Tuning a nanobody against a HigA antitoxin

Our target was a HigA family addiction module antitoxin from Paraburkholderia tropica: MAITHPTARIMSIRTSPPLHPGEILREHVLPALGHSIATAADELSVSRSRLAHVIHERTTLSCEMAIRIEKWLRNIPGGGTADQWISLQTAFDLWRAREKGIIGVQRLPDSAFRFR

Our starting binder was this nanobody: QVQLVESGGGSVQAGGSLRLSCVASGDFRRIVDLGWFRQAPGKEREGVAALRKVFGTTYYADSVKGRFTVSLDNAKNTVYLQMNSLKPEDTALYYCAAAKRFERLTTDPSKYDYWGQGTQVTVSA

Modelled complex:
């Protein structure tokens, strides 16, 4: 069986990064509400440190945090569902991973899907 | 800074359709909301439709619900207004607008920071 070494994909479409959920919270949501990180953390029932890490993009926005934000913004039209907040994080993480480039993954040959 | 350029306006008979386009350039990634507004001669500018960019949530004025659809193509930084079942009352100069602030999604013109120069839509009886 021949081993084919993968080659890094050169053909990736460069796009502007999607907005990180932390950036949206920091630059848009908190200023619009006139809330400090401390006030928002109290309203979300999380520690200031935990919220600050998300807002400064040091940790990912978890599913639990997304649900807290959905409930928090429920009365604000366009405040987003938990699914939408998670999708923002996932899109940013995928964009960043594609920009970094992933190498060393062996591509399955077409024959891997043969059957008798 | 964001620049907005509308196109797709024109003349059409009542019952017809038009599709407006608004191409955004500059710092589009910082834009939170996109909106369509219109102004008929002698009237105040009024909101038609709005879209929360990152979530795709939409809001429509009652006068256009069911007839107009706002949509976004992120790959082209272009927002569209599909206008169906047009009426003479829809005759106006149509503007694309963008907002940087994460506030309630709205068709209040005072909440929008950047504006295009407008495209004319004329609907004849």
């Amino acid at each position: 069986m021949a081993i084919t070494h993968p080659t890094a994909r050169i053909m990736s479409i460069r796009t502007s990064p999607p907005l990180h959920p932390g950036e949206i919270l920091r630059e848009h949501v908190l200023p619009a509400l006139g809330h400090s990180i401390a006030t928002a953390a109290d309203e979300l029932s999380v520690s200031r440190s935990r919220l600050a890490h998300v807002i400064h993009e040091r940790t990912t926005l978890s599913c639990e945090m997304a649900i807290r934000i959905e409930k928090w913004l429920r009365n604000i039209p366009g405040g987003g569902t938990a699914d939408q907040w998670i999708s923002l994080q996932t899109a940013f993480d995928l964009w960043r991973a594609r920009e970094k480039g992933i190498i060393g993954v062996q591509r399955l040959p077409d024959s891997a899907f043969r059957f008798r | 800074q964001v620049q907005l350029v509308e196109s797709g306006g024109g003349s059409v008979q009542a019952g017809g359709s038009l599709r407006l386009s608004c191409v955004a350039s500059g710092d589009f990634r910082r834009i939170v909301d996109l909106g369509w507004f219109r102004q008929a001669p002698g009237k105040e500018r009024e909101g038609v439709a709005a879209l929360r960019k990152v979530f795709g949530t939409t809001y429509y004025a009652d006068s256009v619900k069911g007839r107009f659809t706002v949509s976004l193509d992120n790959a082209k930084n272009t927002v569209y207004l599909q206008m169906n079942s047009l009426k003479p009352e829809d005759t106006a100069l149509y503007y694309c607008a963008a907002a940087k602030r994460f506030e309630r999604l709205t068709t209040d013109p005072s909440k929008y920071d950047y504006w295009g120069q407008g495209t004319q839509v004329t609907v004849s009886a």

The site combined helical target residues, including Glu23, Ile24, His28, Val29, Gln84, Trp85 and Leu88, with loop stretches at Pro17 to Leu19 and Asn75 to Gly80. Numbering runs sequentially along each chain, not by an antibody scheme. Nothing here was measured; every structure and every effect was predicted. Each candidate was built from the best design so far, the parent, and compared with it.

We began in CDR1. Taken on its own, valine 32 to threonine was predicted to disfavor binding. The valine had rested against the target's His28, and the variant could not be placed reliably. Threonine has nearly the same shape but trades a methyl for a hydroxyl, so this contact may prefer a nonpolar surface.

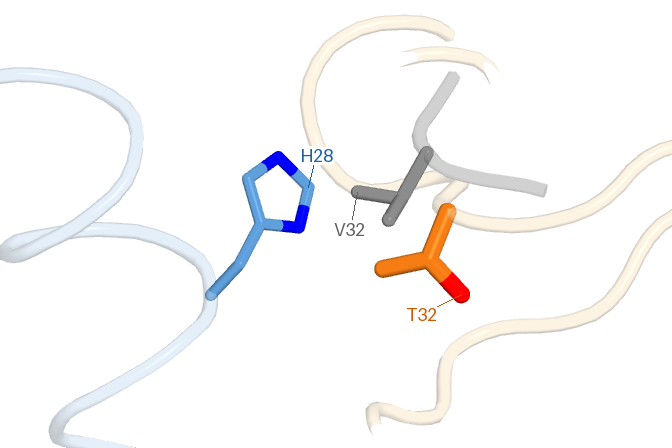
Valine 32 to threonine beside the target's His28, with the old side chain gray, the new one orange and target residues blue. Throughout, dashed lines are the polar contacts of just the one model drawn; a bond that most other predictions lack is treated as absent in the text.

In CDR3, the phenylalanine 102 to tyrosine variant was expected to bind less avidly than the parent. The phenylalanine had nestled against the target's His28, Val29 and Gly79, whereas the variant's placement was uncertain. Perhaps the added hydroxyl would have been buried without a hydrogen-bond partner.

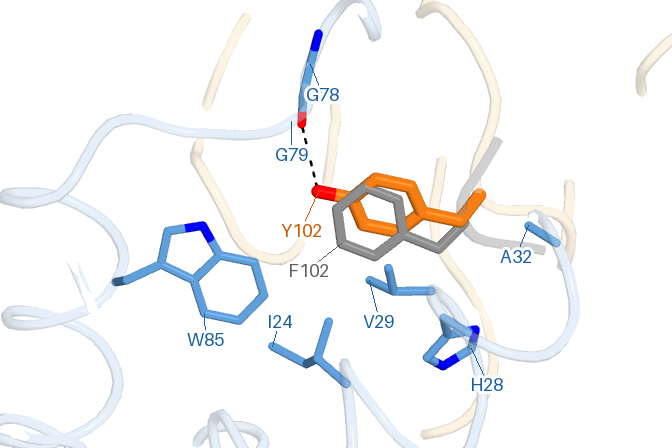
Phenylalanine 102 to tyrosine, near the target's His28, Val29 and Gly79.

Together, threonine 57 to asparagine and leucine 105 to tyrosine were predicted to leave the binder holding less tightly. Thr57, in CDR2, had leaned on the target's Gly78, while Leu105, in CDR3, had grazed its Pro77. With two changes and no trustworthy complex, we could not tell which did the harm.

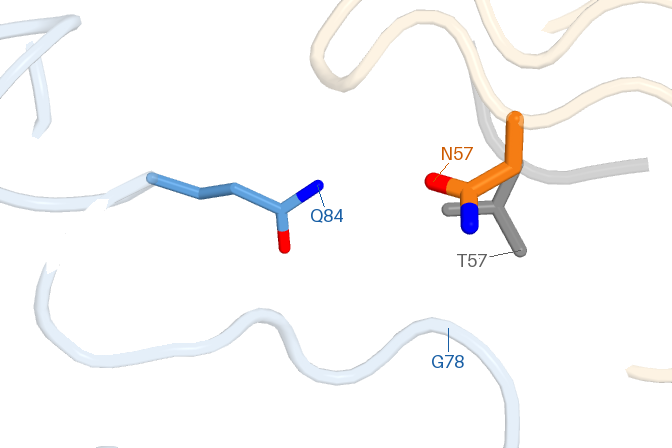
Threonine 57 to asparagine, with the target's Gly78 and Gln84.

For phenylalanine 102 to valine, the computed effect was unfavorable. No dependable arrangement emerged, but valine is probably too short to span the target's His28, Val29 and Gly79 as the ring had. Being hydrophobic was apparently not enough.

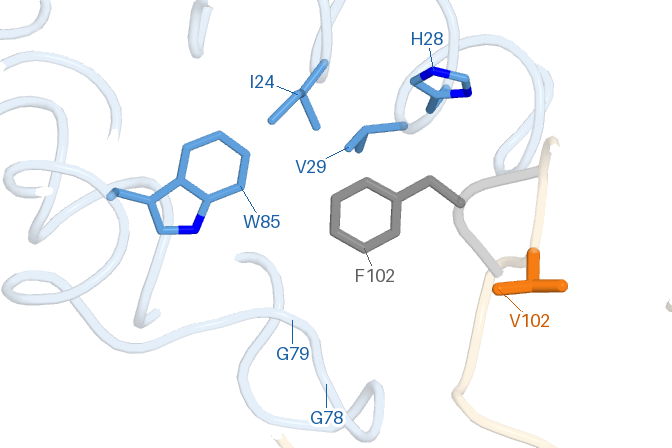
Phenylalanine 102 to valine, laid onto the parent's pose near the target's His28, Val29 and Gly79.

Once arginine 52 to leucine was introduced in CDR2, the modelled interaction weakened. The arginine had lain against the target's Gly78 and hydrogen-bonded to its backbone. A leucine side chain cannot make that bond, a plausible reason, although the variant's binding mode was unresolved.

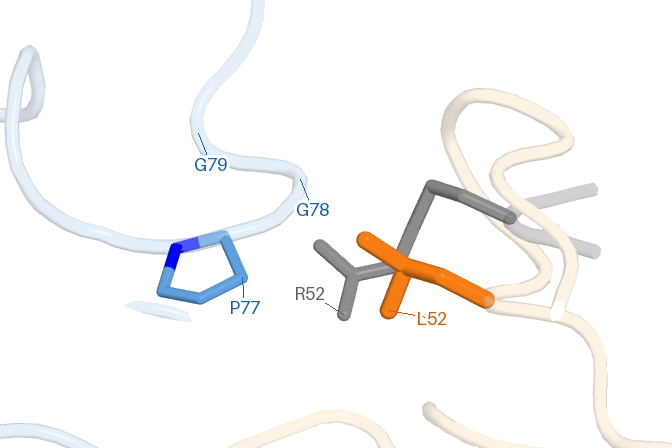
Arginine 52 to leucine, beside the target's Pro77, Gly78 and Gly79.

By itself, arginine 29 to isoleucine in CDR1 was predicted to disfavor binding. Arg29 had done two jobs, covering the target's Leu19 and forming a salt bridge with its Glu23. The variant found no convincing position, possibly because isoleucine supplies hydrocarbon without the charge.

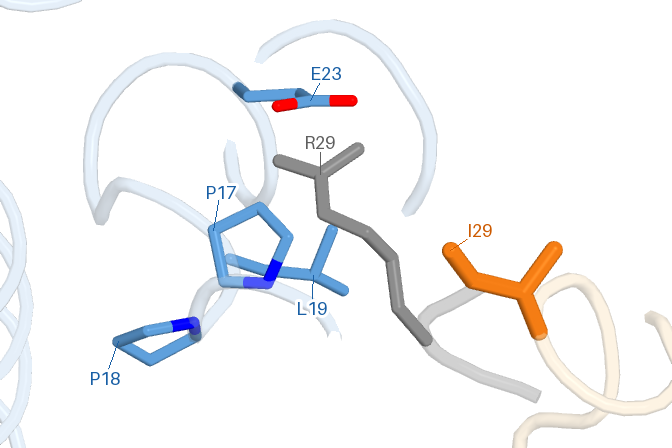
Arginine 29 to isoleucine, with the target's Pro17, Pro18, Leu19 and Glu23.

The candidate combining phenylalanine 55 to histidine with phenylalanine 102 to valine was expected to bind less avidly than the parent. Phe55, in CDR2, had sat among the target's Gly80, Gln84, Trp85 and Leu88, where a more polar ring might fit poorly. But the new complex was uncertain, and valine 102 had already done harm alone, so histidine could not be judged separately.

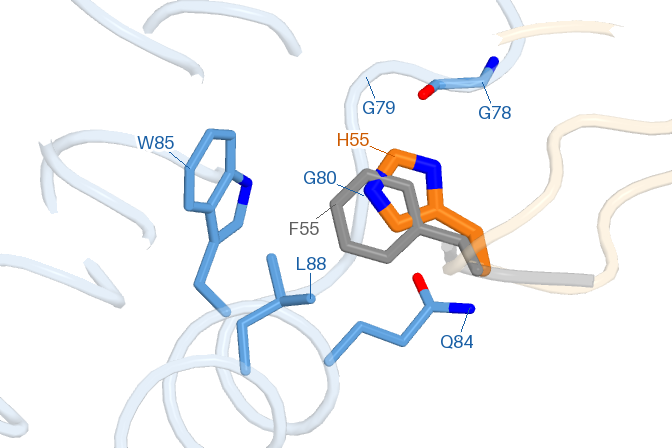
Phenylalanine 55 to histidine, laid onto the parent's pose near the target's Gly80, Gln84, Trp85 and Leu88.

Glutamate 103 to phenylalanine with serine 110 to glutamate, both in CDR3, was predicted to leave the binder holding more tightly. Glu103 had brushed the target's Ala32 and Pro77; Phe103 brushed Ile76 and Pro77. Position 110 made no consistent contact either way, while the binder's Leu105 now settled against Pro77. A more hydrophobic face may have suited this target loop, though neither change could be credited alone. Both went into the new parent.

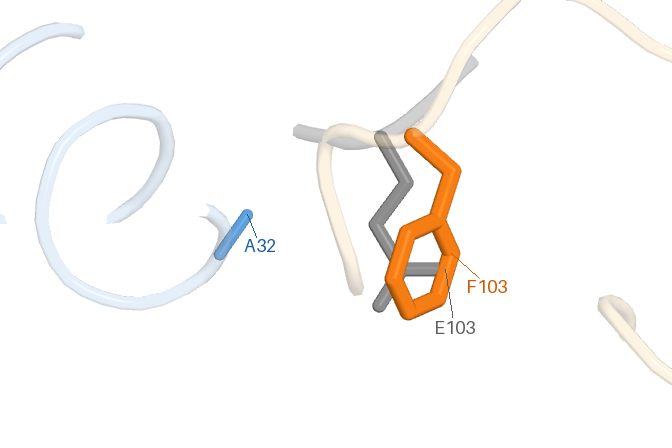
Glutamate 103 to phenylalanine, near the target's Ala32.

For valine 54 to alanine, in CDR2, the prediction was essentially no effect. Valine had pressed on the target's Ile24, while alanine only skimmed Leu19, Ile24 and Leu88. Elsewhere, the binder's Arg29 gained a hydrogen bond to the target backbone at Pro18, and the binder's Leu105 lost its packing against Pro77. These shifts may have cancelled, and the parent stayed.

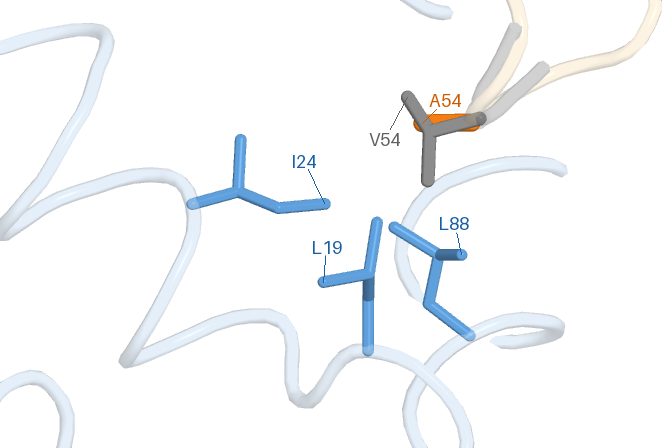
Valine 54 to alanine, among the target's Leu19, Ile24 and Leu88.

Once arginine 29 to lysine and threonine 57 to serine were introduced, the modelled interaction weakened greatly. In this parent, Arg29 had hydrogen-bonded to the target's Pro17 backbone besides engaging Leu19 and Glu23, and Thr57 had just reached the target's Gln84. Lysine keeps the charge and serine the hydroxyl, yet no credible complex resulted. The old contacts did not explain so large a drop.

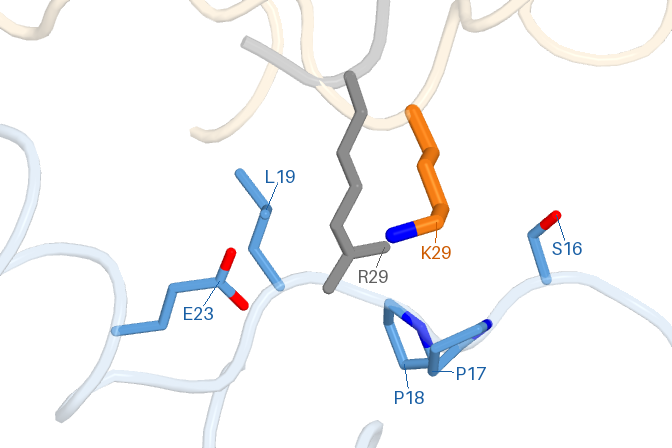
Arginine 29 to lysine, near the target's Pro17, Leu19 and Glu23.

Taken alone, phenylalanine 102 to tryptophan was predicted to favor binding. The new ring kept the target's His28 and Val29, gave up Gly79 and reached Ile24. Set beside tyrosine and valine, this suggested that the helix rewards a broad aromatic surface without a protruding hydroxyl. Trp102 was carried forward.

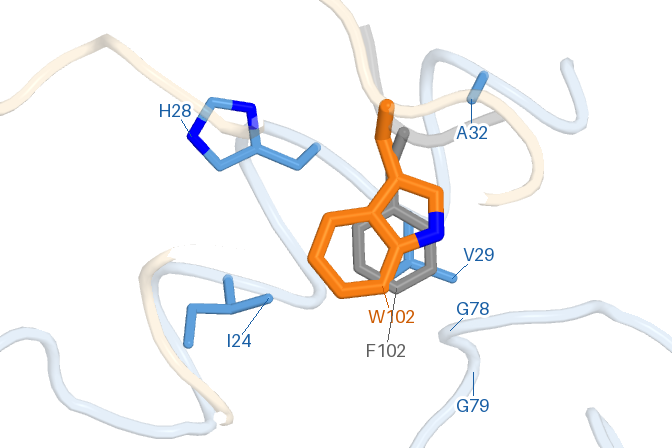
Phenylalanine 102 to tryptophan, with the target's Ile24, His28, Val29 and Gly79.

The candidate with arginine 29 to lysine and arginine 104 to tyrosine was expected to bind less avidly than this new parent. In CDR3, Tyr104 lay against the target's Pro77, as the arginine had. Lys29 retained the target's Leu19 and the Glu23 salt bridge but lost the hydrogen bond to Pro17. Arginine's branched head may serve two partners more easily than lysine's single amine, although lysine was never tested alone.

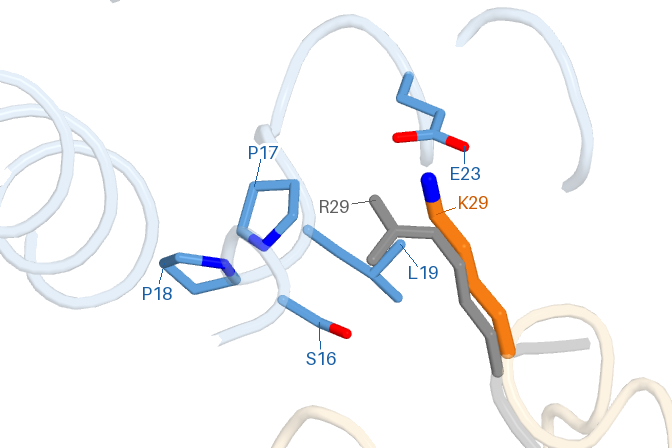
Arginine 29 to lysine, beside the target's Ser16 through Leu19 and Glu23.

Arginine 52 to tyrosine left the binder holding less tightly in the prediction. Tyrosine still covered the target's Gly78 but made no hydrogen bond to it. The binder also lost Thr57's hydrogen bond to Gln84 and two contacts with the target's Pro77: packing from Arg104 and a backbone hydrogen bond from Leu105. Together with the leucine result, this suggested that Arg52 anchors the target loop and helps neighboring contacts form.

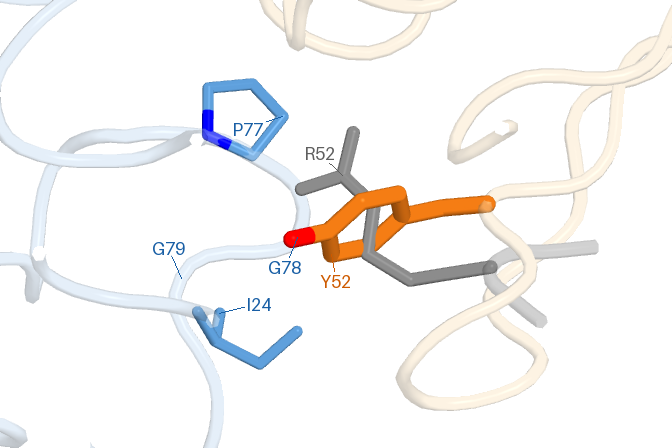
Arginine 52 to tyrosine, with the target's Ile24, Pro77, Gly78 and Gly79.

For valine 54 to alanine, now on the parent carrying Trp102, the computed effect was favorable. As before, close contact with the target's Ile24 gave way to glancing contacts with Leu19, Ile24 and Leu88, which hardly explained a gain. Since Trp102 also reached Ile24, a smaller residue at 54 may have eased crowding there. A once neutral change had become useful in a new background, and it was kept.

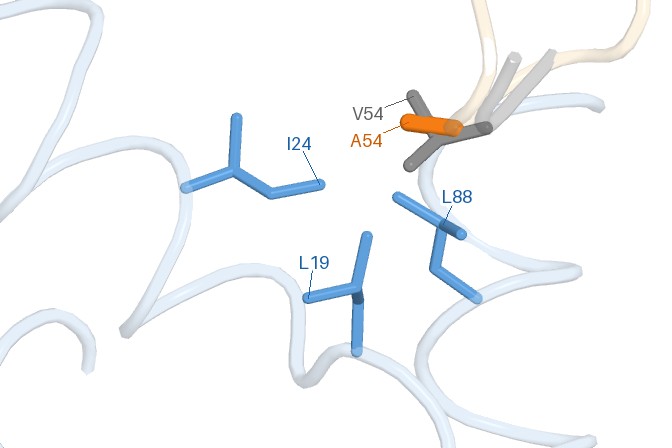
Valine 54 to alanine, beside the target's Leu19, Ile24 and Leu88.

Once phenylalanine 55 to leucine was introduced, the modelled interaction weakened. Leucine still met the target's Gln84, Trp85 and Leu88, and its backbone hydrogen-bonded to Gln84, but it lost Gly80. The binder's Ala54 gained packing against Ile24, as did its Thr57 and Leu105 against Gly78, while Arg29 lost its packing on the target's Leu19. The added contacts did not compensate, perhaps because a flat ring fills this patch better than a branched chain.

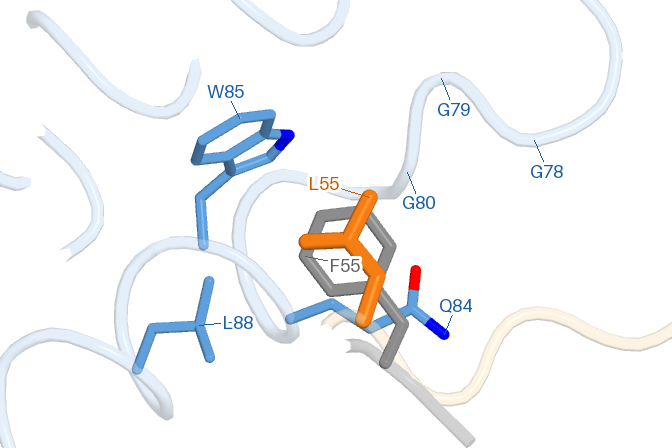
Phenylalanine 55 to leucine, among the target's Gly80, Gln84, Trp85 and Leu88.

The best design therefore carried valine 54 to alanine, phenylalanine 102 to tryptophan, glutamate 103 to phenylalanine and serine 110 to glutamate. It was predicted to bind far better than the start, with a confidently modelled interface.

Its sequence was: QVQLVESGGGSVQAGGSLRLSCVASGDFRRIVDLGWFRQAPGKEREGVAALRKAFGTTYYADSVKGRFTVSLDNAKNTVYLQMNSLKPEDTALYYCAAAKRWFRLTTDPEKYDYWGQGTQVTVSA

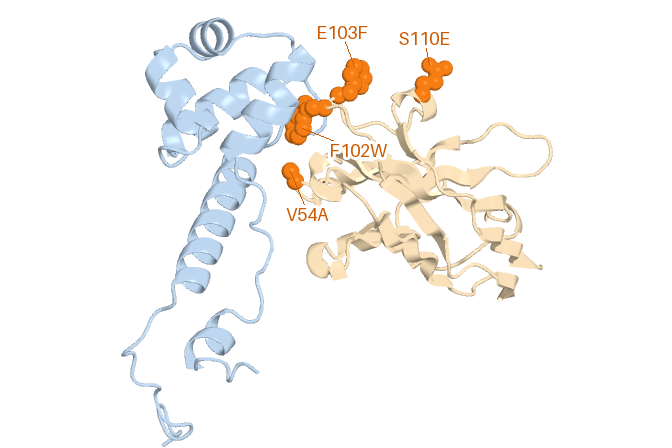
The whole final complex, with the target pale blue, the binder pale orange and side chains that differ from the start as orange spheres.

So what did this target want? The predictions favored two aromatic anchors on the binder: tryptophan at 102 against the target's Ile24, His28 and Val29, and phenylalanine at 55 against its Gly80, Gln84, Trp85 and Leu88. They also favored two binder arginines that bond to target backbone: Arg52 at Gly78, and Arg29 at Pro17, where it engaged Leu19 and Glu23 as well.

Around these, the favored binder kept nonpolar Val32 on the target's His28, Thr57 hydrogen-bonded to Gln84, and Arg104 and Leu105 along Pro77. Its Ala54 helped only alongside Trp102, and Phe103 and Glu110 were supported only as a pair. The predictions argued against adding a hydroxyl at 32 or 102, trading either aromatic anchor for a smaller aliphatic side chain, and giving up the hydrogen bonds of Arg29 or Arg52.